Antibody variants against a prophage integrase

The target is a prophage integrase from Gammaproteobacteria, or possibly one domain of it. Its site is a set of strands and neighbouring loops, rich in basic and polar side chains, and the binder is an antibody Fv.

Target sequence: MALTDAKIRAAKPTDKAYKLTDGAGMFLLVHPNGSRYWRLRYRILGKEKTLALGVYPEVSLSEARTKRDEARKLISEGVDPCETEKS

Starting heavy and light chains: VH: QVQLVQSGAEVKKPGASVKVSCKASGYTFTGDTINWMRQAPGQGLEWMGWILAGNGETTYADKFQGRVTFTLDTSISTAYMELSRLRSDDTAVYYCARLPTGSLDPTHAFDIWGQGTLVTVSS VL: DVVMTQSPLSLPVTLGQPASISCRSSQSLLDLEGNNLLHWYLQKPGQSPQLLIYLASNRASGVPDRFSGSGSGTDFTLKISRVEAEDVGVYYCMQTVGLPPTFGQGTKLEIK

Modelled complex:
């Protein structure tokens, strides 16, 4: 089920980090340090990788989805978005 | 230059409250957590909790639950820690520190600390 | 709570010689993404702590390359290749994998 801002705000940090899934490989990592990290899990050339998309709420849910969709377009073209970020 | 500047030293009697300020300089609050630690004389560091600068969400260490309150004034980029019902063993230097945001590859560490605020509780 | 144990607690070192500090945790500090959420701080006399090493092995900005961190899981080491007078102070390891974040007891480094 896709995330909402209400669900994100209701998700409290616990003694261990946990994931809230949005879709298309994107999830929010809720961290004990109080930060909420946007992540995209994907596969390219048979390898699983995780792309950092930013930190909630500085990067909003809609901004994260846009970043996810841009990264997924690169992946569909055979371009690894993690390698692009290194430059 | 990014800094956290804290309010000055305080002397309090047992049973009183103290409120320490932590003003961000060189940046505005953008969703950082502001973490509070204390260090009793000759002792190590103890985490008291955090406040999320973007929305004021708080988490308090169990030891301080019910005695400590964190607040924000975002208009002046300032976080506050108030500790009530003070006792002599609350004598310590109190620090604020930030967990930075906006990084695609975050450090997960407190990178900037305030200078510390000595709170002395004596009868 | 995750218990962080440092050794030694007192570390006298001759100027120019190497120093090594151990930090052991009661639980693994690996997060879900494979990072070790272990950090090293230096508290110089009369100052607040300053970040030296983050994520076990990364030097913070402005930290000299004579400082290095290593380790994984539960065992971590901070090394100073050649101790200088400005390195005097108390060194702390800290974990942020869990809640609450916790610190080691500190290692007091002195020149002698």

All structures and binding effects here are computed, and none has been checked by experiment. Numbering runs sequentially along each chain. Antibody residues are marked heavy or light, and unmarked residues belong to the target.

At the start, heavy W50, T33 and L99 gather around the target's P32–G34 turn, while heavy P106 and H108 lie against Y37. Heavy E57 and light E33 form salt bridges with R36 and R39, respectively. Each trial is compared with the parent, meaning the best design so far.

1. Q: Light G98 only grazes D15 and P32. What does the replacement light G98S do? A: It is predicted to stabilize the complex and is carried forward. The serine rests against K16, and light Q27 gains a hydrogen bond to that lysine. A small side chain probably helps seat this target loop.

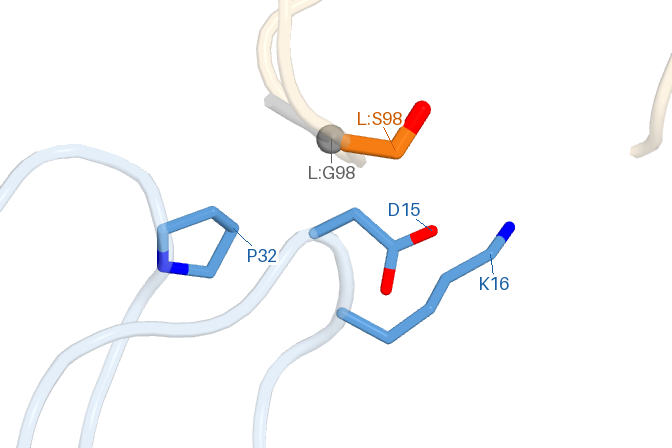
Light G98S beside D15, K16 and P32, with the old side chain gray, the new one orange and target residues blue. Only one of the repeated predictions is pictured each time, with dashes for its possible hydrogen bonds; the text counts only contacts that most of the models share.

2. Q: Heavy L52, in CDR-H2, brushes G34 and R36. How does heavy L52D fare? A: The complex is predicted to be destabilized, so the parent stays. The aspartate cannot be placed reliably. Stripping water from its charge may cost more than the nearby arginine repays.

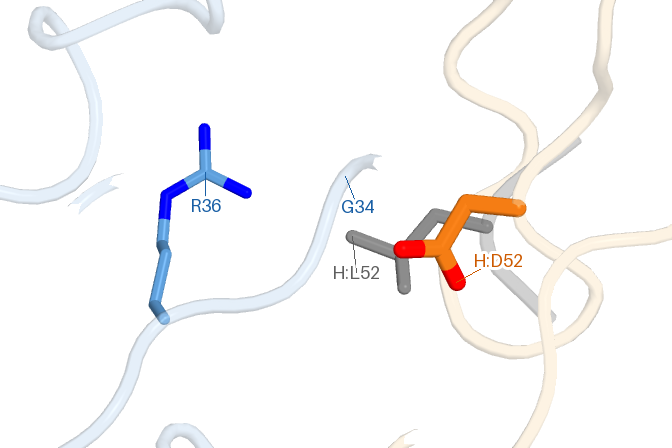
Heavy L52D with G34 and R36.

3. Q: Heavy E57 forms a salt bridge with R36. What if heavy E57D shortens it? A: Predicted stability is about the same, and the parent is kept. The aspartate loses the bridge and just reaches K12, suggesting that this charge pair contributes little.

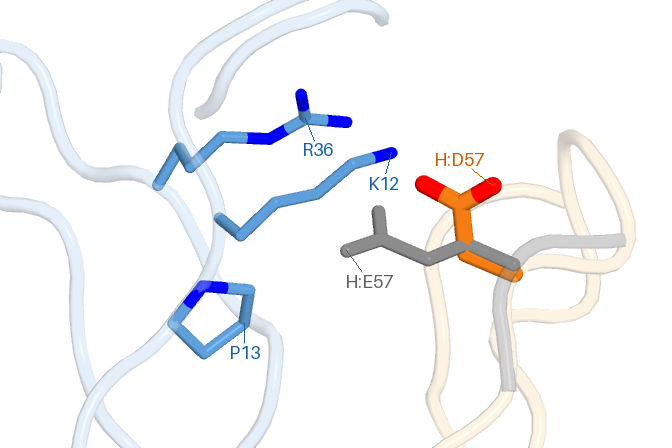
Heavy E57D with K12, P13 and R36.

4. Q: Heavy T101, in CDR-H3, makes faint contact with S35 and V55. What comes of heavy T101F? A: The prediction hardly moves, and threonine stays. The ring lies against V55 and E58, but this extra contact brings no evident benefit.

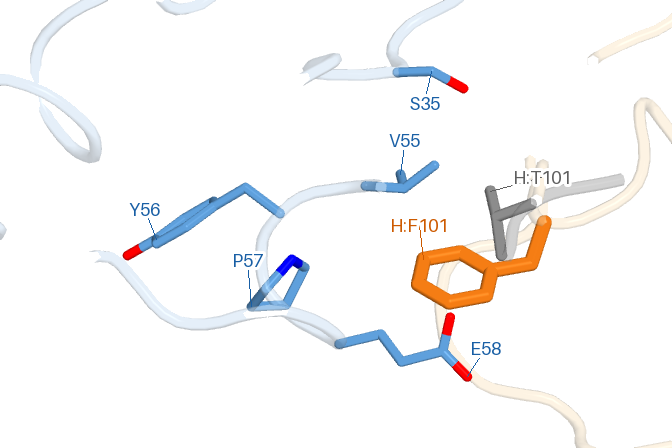
Heavy T101F near S35, V55 and E58.

5. Q: Heavy W50 covers P13, N33 and G34 and hydrogen-bonds to the P32 backbone. What happens with heavy W50V? A: It is predicted to destabilize the complex greatly and is dropped. The new geometry is uncertain, but valine has neither the broad ring nor its NH donor, which probably explains the loss.

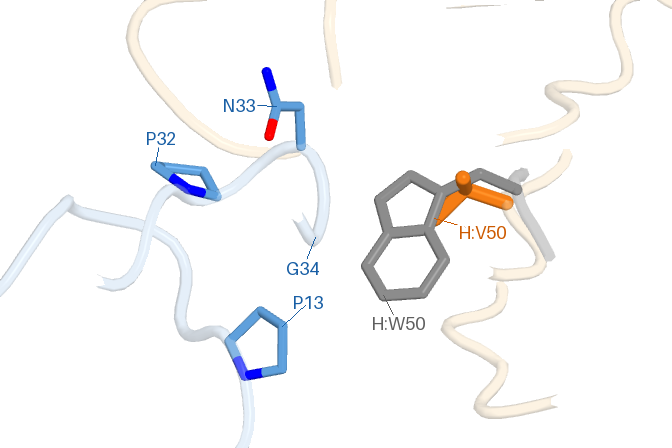
Heavy W50V with P13, P32, N33 and G34.

6. Q: Heavy E57 pairs with R36, and light S98 rests on K16. What about heavy E57A + light S98M? A: Together they are predicted to destabilize the complex, and neither is kept. The alanine has no lasting target contact. The methionine still meets K16, but light Q27 loses its hydrogen bond there. Either replacement could be responsible, although losing the salt bridge is tolerated in trial 3.

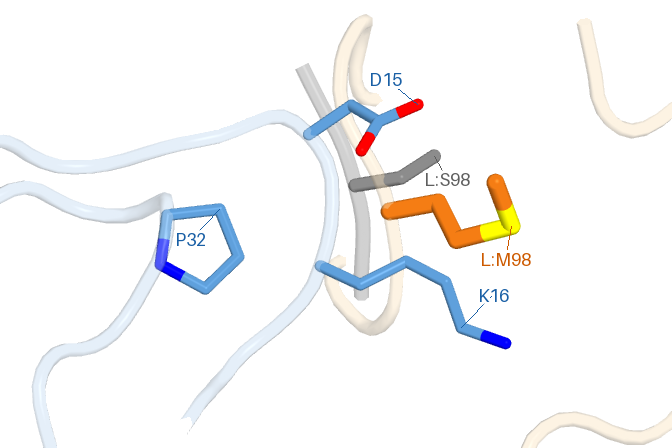
Light S98M with D15, K16 and P32.

7. Q: Heavy P106, in CDR-H3, sits against Y37. What is the effect of heavy P106S? A: Modelled stability is essentially unchanged, so proline remains. Serine only skims Y37, which suggests that close packing here is dispensable.

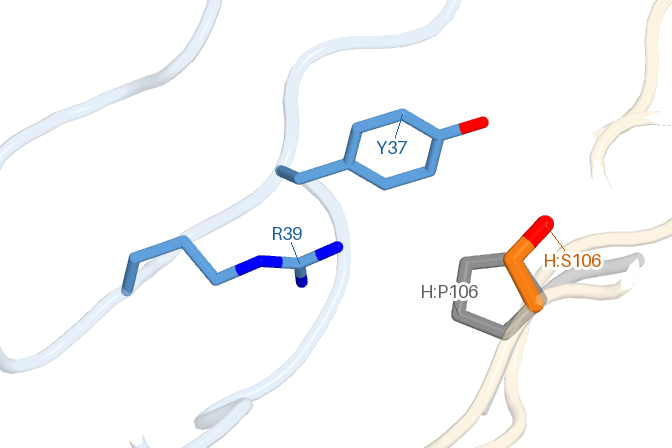
Heavy P106S beside Y37 and R39.

8. Q: Heavy L52 still makes only glancing contact with G34 and R36. How does heavy L52N fare? A: It is predicted to stabilize the complex greatly, giving a new parent. The asparagine hydrogen-bonds to the G34 backbone, and heavy L104 gains contact with G54. A neutral amide plausibly suits this polar spot better than either greasy leucine or charged aspartate.

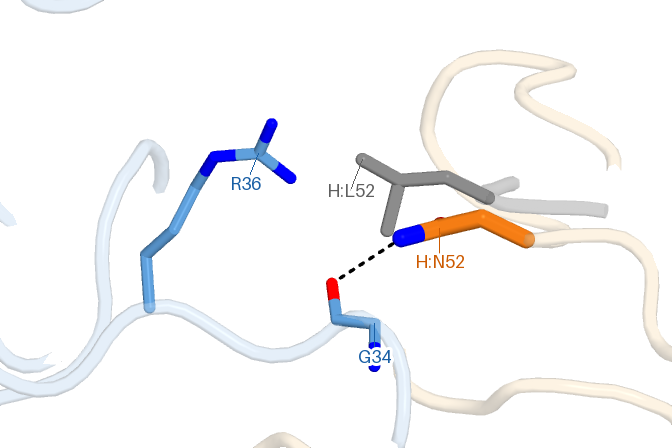
Heavy L52N with G34 and R36.

9. Q: Light L32 lies against A17 and K19, while light V97 grazes D15, K16 and P32. What follows from light L32E + light V97H? A: Destabilization is predicted, and the parent stands. The glutamate forms a salt bridge with K19, and the histidine stays marginal. Elsewhere, heavy L104 leaves G54, light E33 leaves L29, and heavy H108 loses a hydrogen bond to N33. These losses may outweigh the bridge, though neither replacement can be singled out.

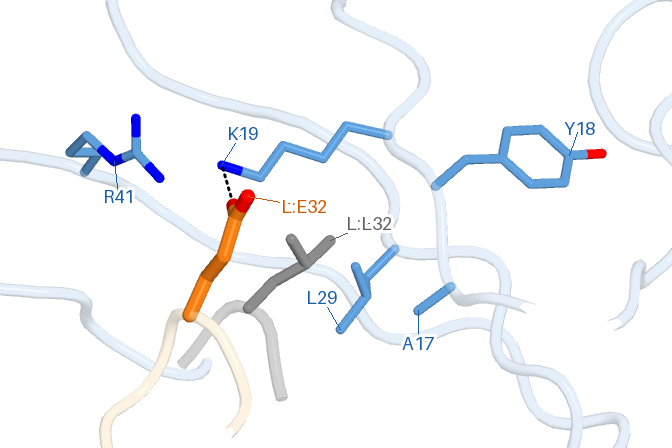
Light L32E near A17, K19 and L29.

10. Q: Heavy T101 now rests on S35. What does heavy T101I do? A: Predicted stability stays level, and the replacement is not adopted. Isoleucine keeps the S35 contact. Heavy N52 loses its bond to G34 without evident cost, so that bond alone may not explain trial 8.

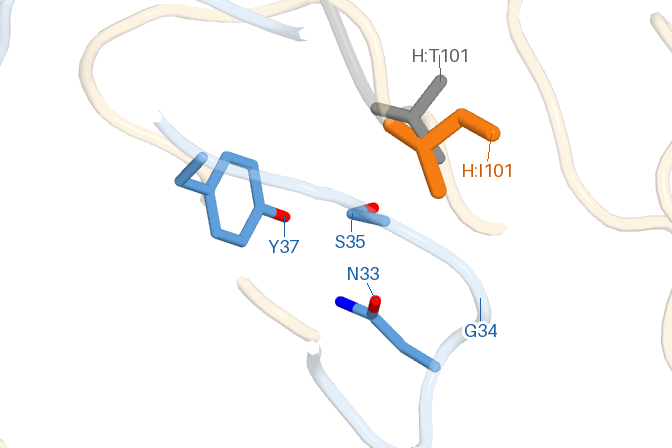
Heavy T101I with N33, G34, S35 and Y37.

11. Q: Heavy L104 contacts A52 and G54, while light P101, in CDR-L3, has no consistent target contact. What about heavy L104G + light P101F? A: The pair is predicted to stabilize the complex, and both enter the parent. The glycine merely brushes R39 and A52, the phenylalanine covers P32 and N33, and light S98 gains a hydrogen bond to the D15 backbone. Aromatic packing on the turn is a plausible cause, but a more flexible CDR-H3 could also contribute.

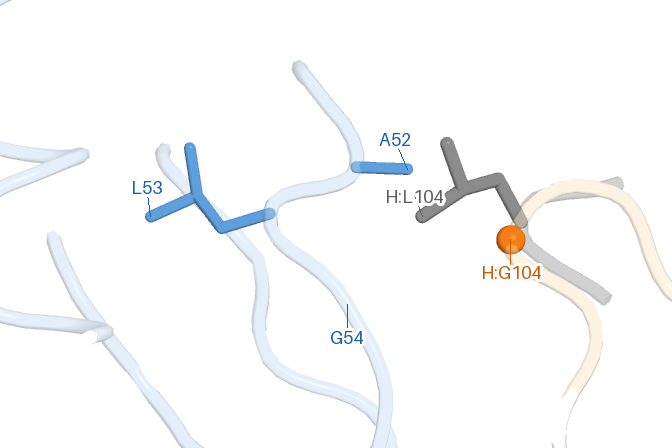
Heavy L104G beside A52, L53 and G54.

12. Q: Heavy P106 still leans on Y37. What happens with heavy P106M? A: This is predicted to destabilize the complex, so proline stays. Methionine maintains the Y37 contact, but light S98 loses its bond to D15. Since serine is tolerated in an earlier parent, added bulk may be shifting the fit.

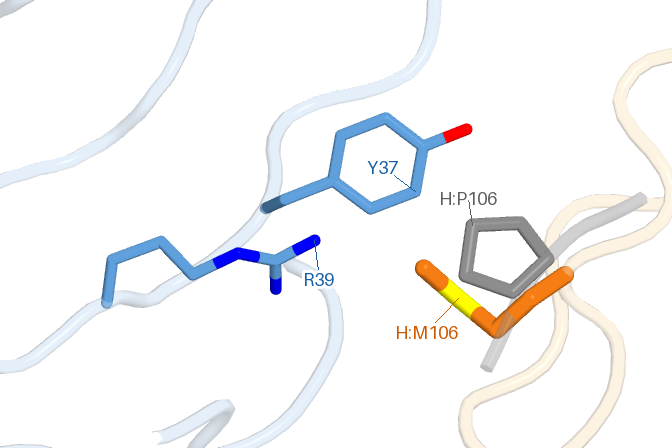
Heavy P106M beside Y37 and R39.

13. Q: Heavy G102, in CDR-H3, lies at the fringe of V55 and E58. What comes of heavy G102E? A: Little change in stability is expected, and glycine is retained. The glutamate only skims Y37 and V55. Heavy T101 trades packing against S35 for a hydrogen bond to it and gains contact with V55, so this edge seems adaptable.

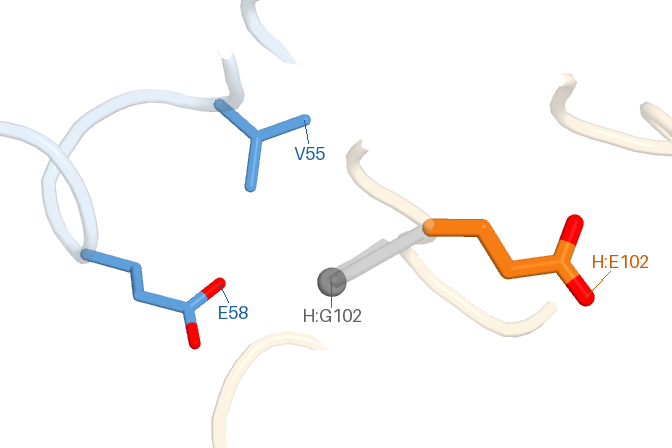
Heavy G102E with V55 and E58.

14. Q: Heavy W50 spans P13, N33 and G34 and bonds to the P32 backbone. How does heavy W50H fare? A: It is predicted to destabilize the complex and is set aside. Histidine keeps the backbone bond and the N33 contact but gives up P13 and G34. Light S98 gains contact with K16, while heavy H108 loses its bond to N33. The smaller ring apparently does only part of tryptophan's job.

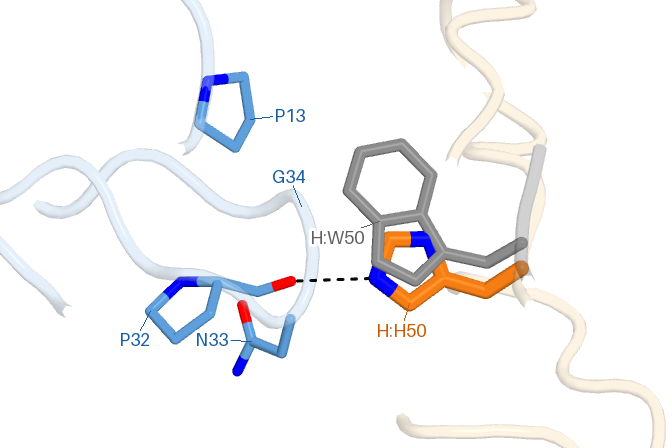
Heavy W50H with P13, P32, N33 and G34.

15. Q: Heavy L99, in CDR-H3, presses against N33. What is the effect of heavy L99E? A: A large destabilization is predicted, and leucine stays. The glutamate touches N33 and hydrogen-bonds to it, while heavy H108 loses its own bond there. The likely result is a buried charge with no net gain in hydrogen bonding.

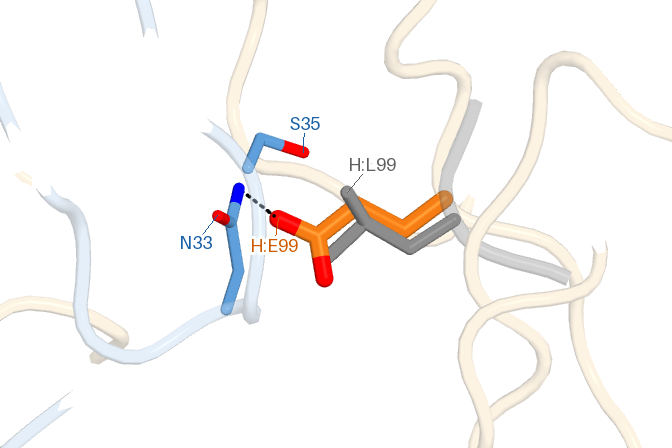
Heavy L99E with N33 and S35.

16. Q: Heavy T33, in CDR-H1, only lightly contacts N33 and G34 in this parent. What does heavy T33Y do? A: It is predicted to destabilize the complex severely, and the parent is kept. No dependable arrangement emerges, so contacts cannot explain the result. Tyrosine may simply be too large for the space beside the turn.

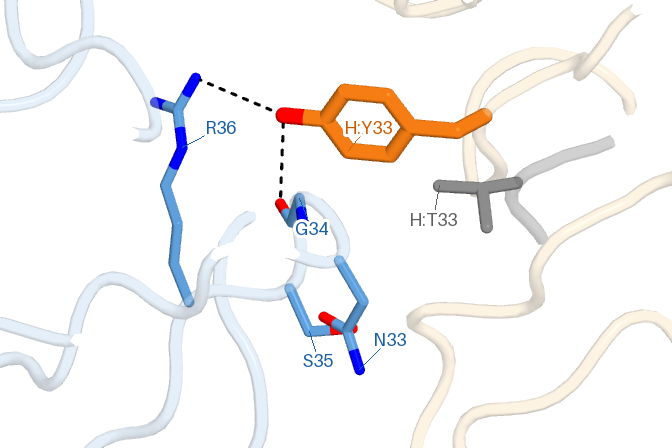
Heavy T33Y near N33, G34, S35 and R36.

The best design combines heavy L52N + heavy L104G + light G98S + light P101F. It is predicted to form a far more stable complex than the starting design, with moderate confidence in the modelled interface.

Final heavy and light chains: VH: QVQLVQSGAEVKKPGASVKVSCKASGYTFTGDTINWMRQAPGQGLEWMGWINAGNGETTYADKFQGRVTFTLDTSISTAYMELSRLRSDDTAVYYCARLPTGSGDPTHAFDIWGQGTLVTVSS VL: DVVMTQSPLSLPVTLGQPASISCRSSQSLLDLEGNNLLHWYLQKPGQSPQLLIYLASNRASGVPDRFSGSGSGTDFTLKISRVEAEDVGVYYCMQTVSLPFTFGQGTKLEIK

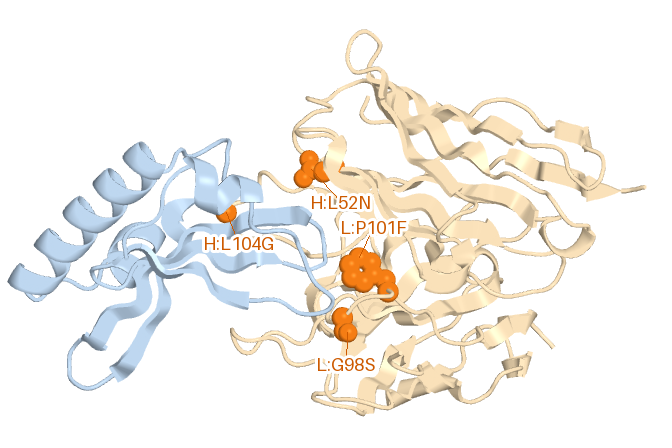
The whole final complex, with the target pale blue, the binder pale orange and side chains that differ from the start as orange spheres.

The predictions favor a binder that closely surrounds the target's P32–G34 turn with uncharged side chains. That means tryptophan at heavy 50 for breadth and a backbone hydrogen bond, a neutral amide at heavy 52, a hydrophobic residue at heavy 99 and probably a small one at heavy 33. Heavy H108 also bonds to N33, though it is never varied. Phenylalanine at light 101 adds to this cover, but is supported only together with glycine at heavy 104. Beside the D15–K16 loop, serine is preferred to glycine at light 98.

The models are more permissive at heavy 101 and 102, and accept aspartate at heavy 57 and serine at heavy 106. They disfavor acidic residues at heavy 52 and 99, smaller residues at heavy 50, and bulky ones at heavy 33 and 106. Although the site is rich in lysine and arginine, no trial that adds a negative charge improves predicted binding.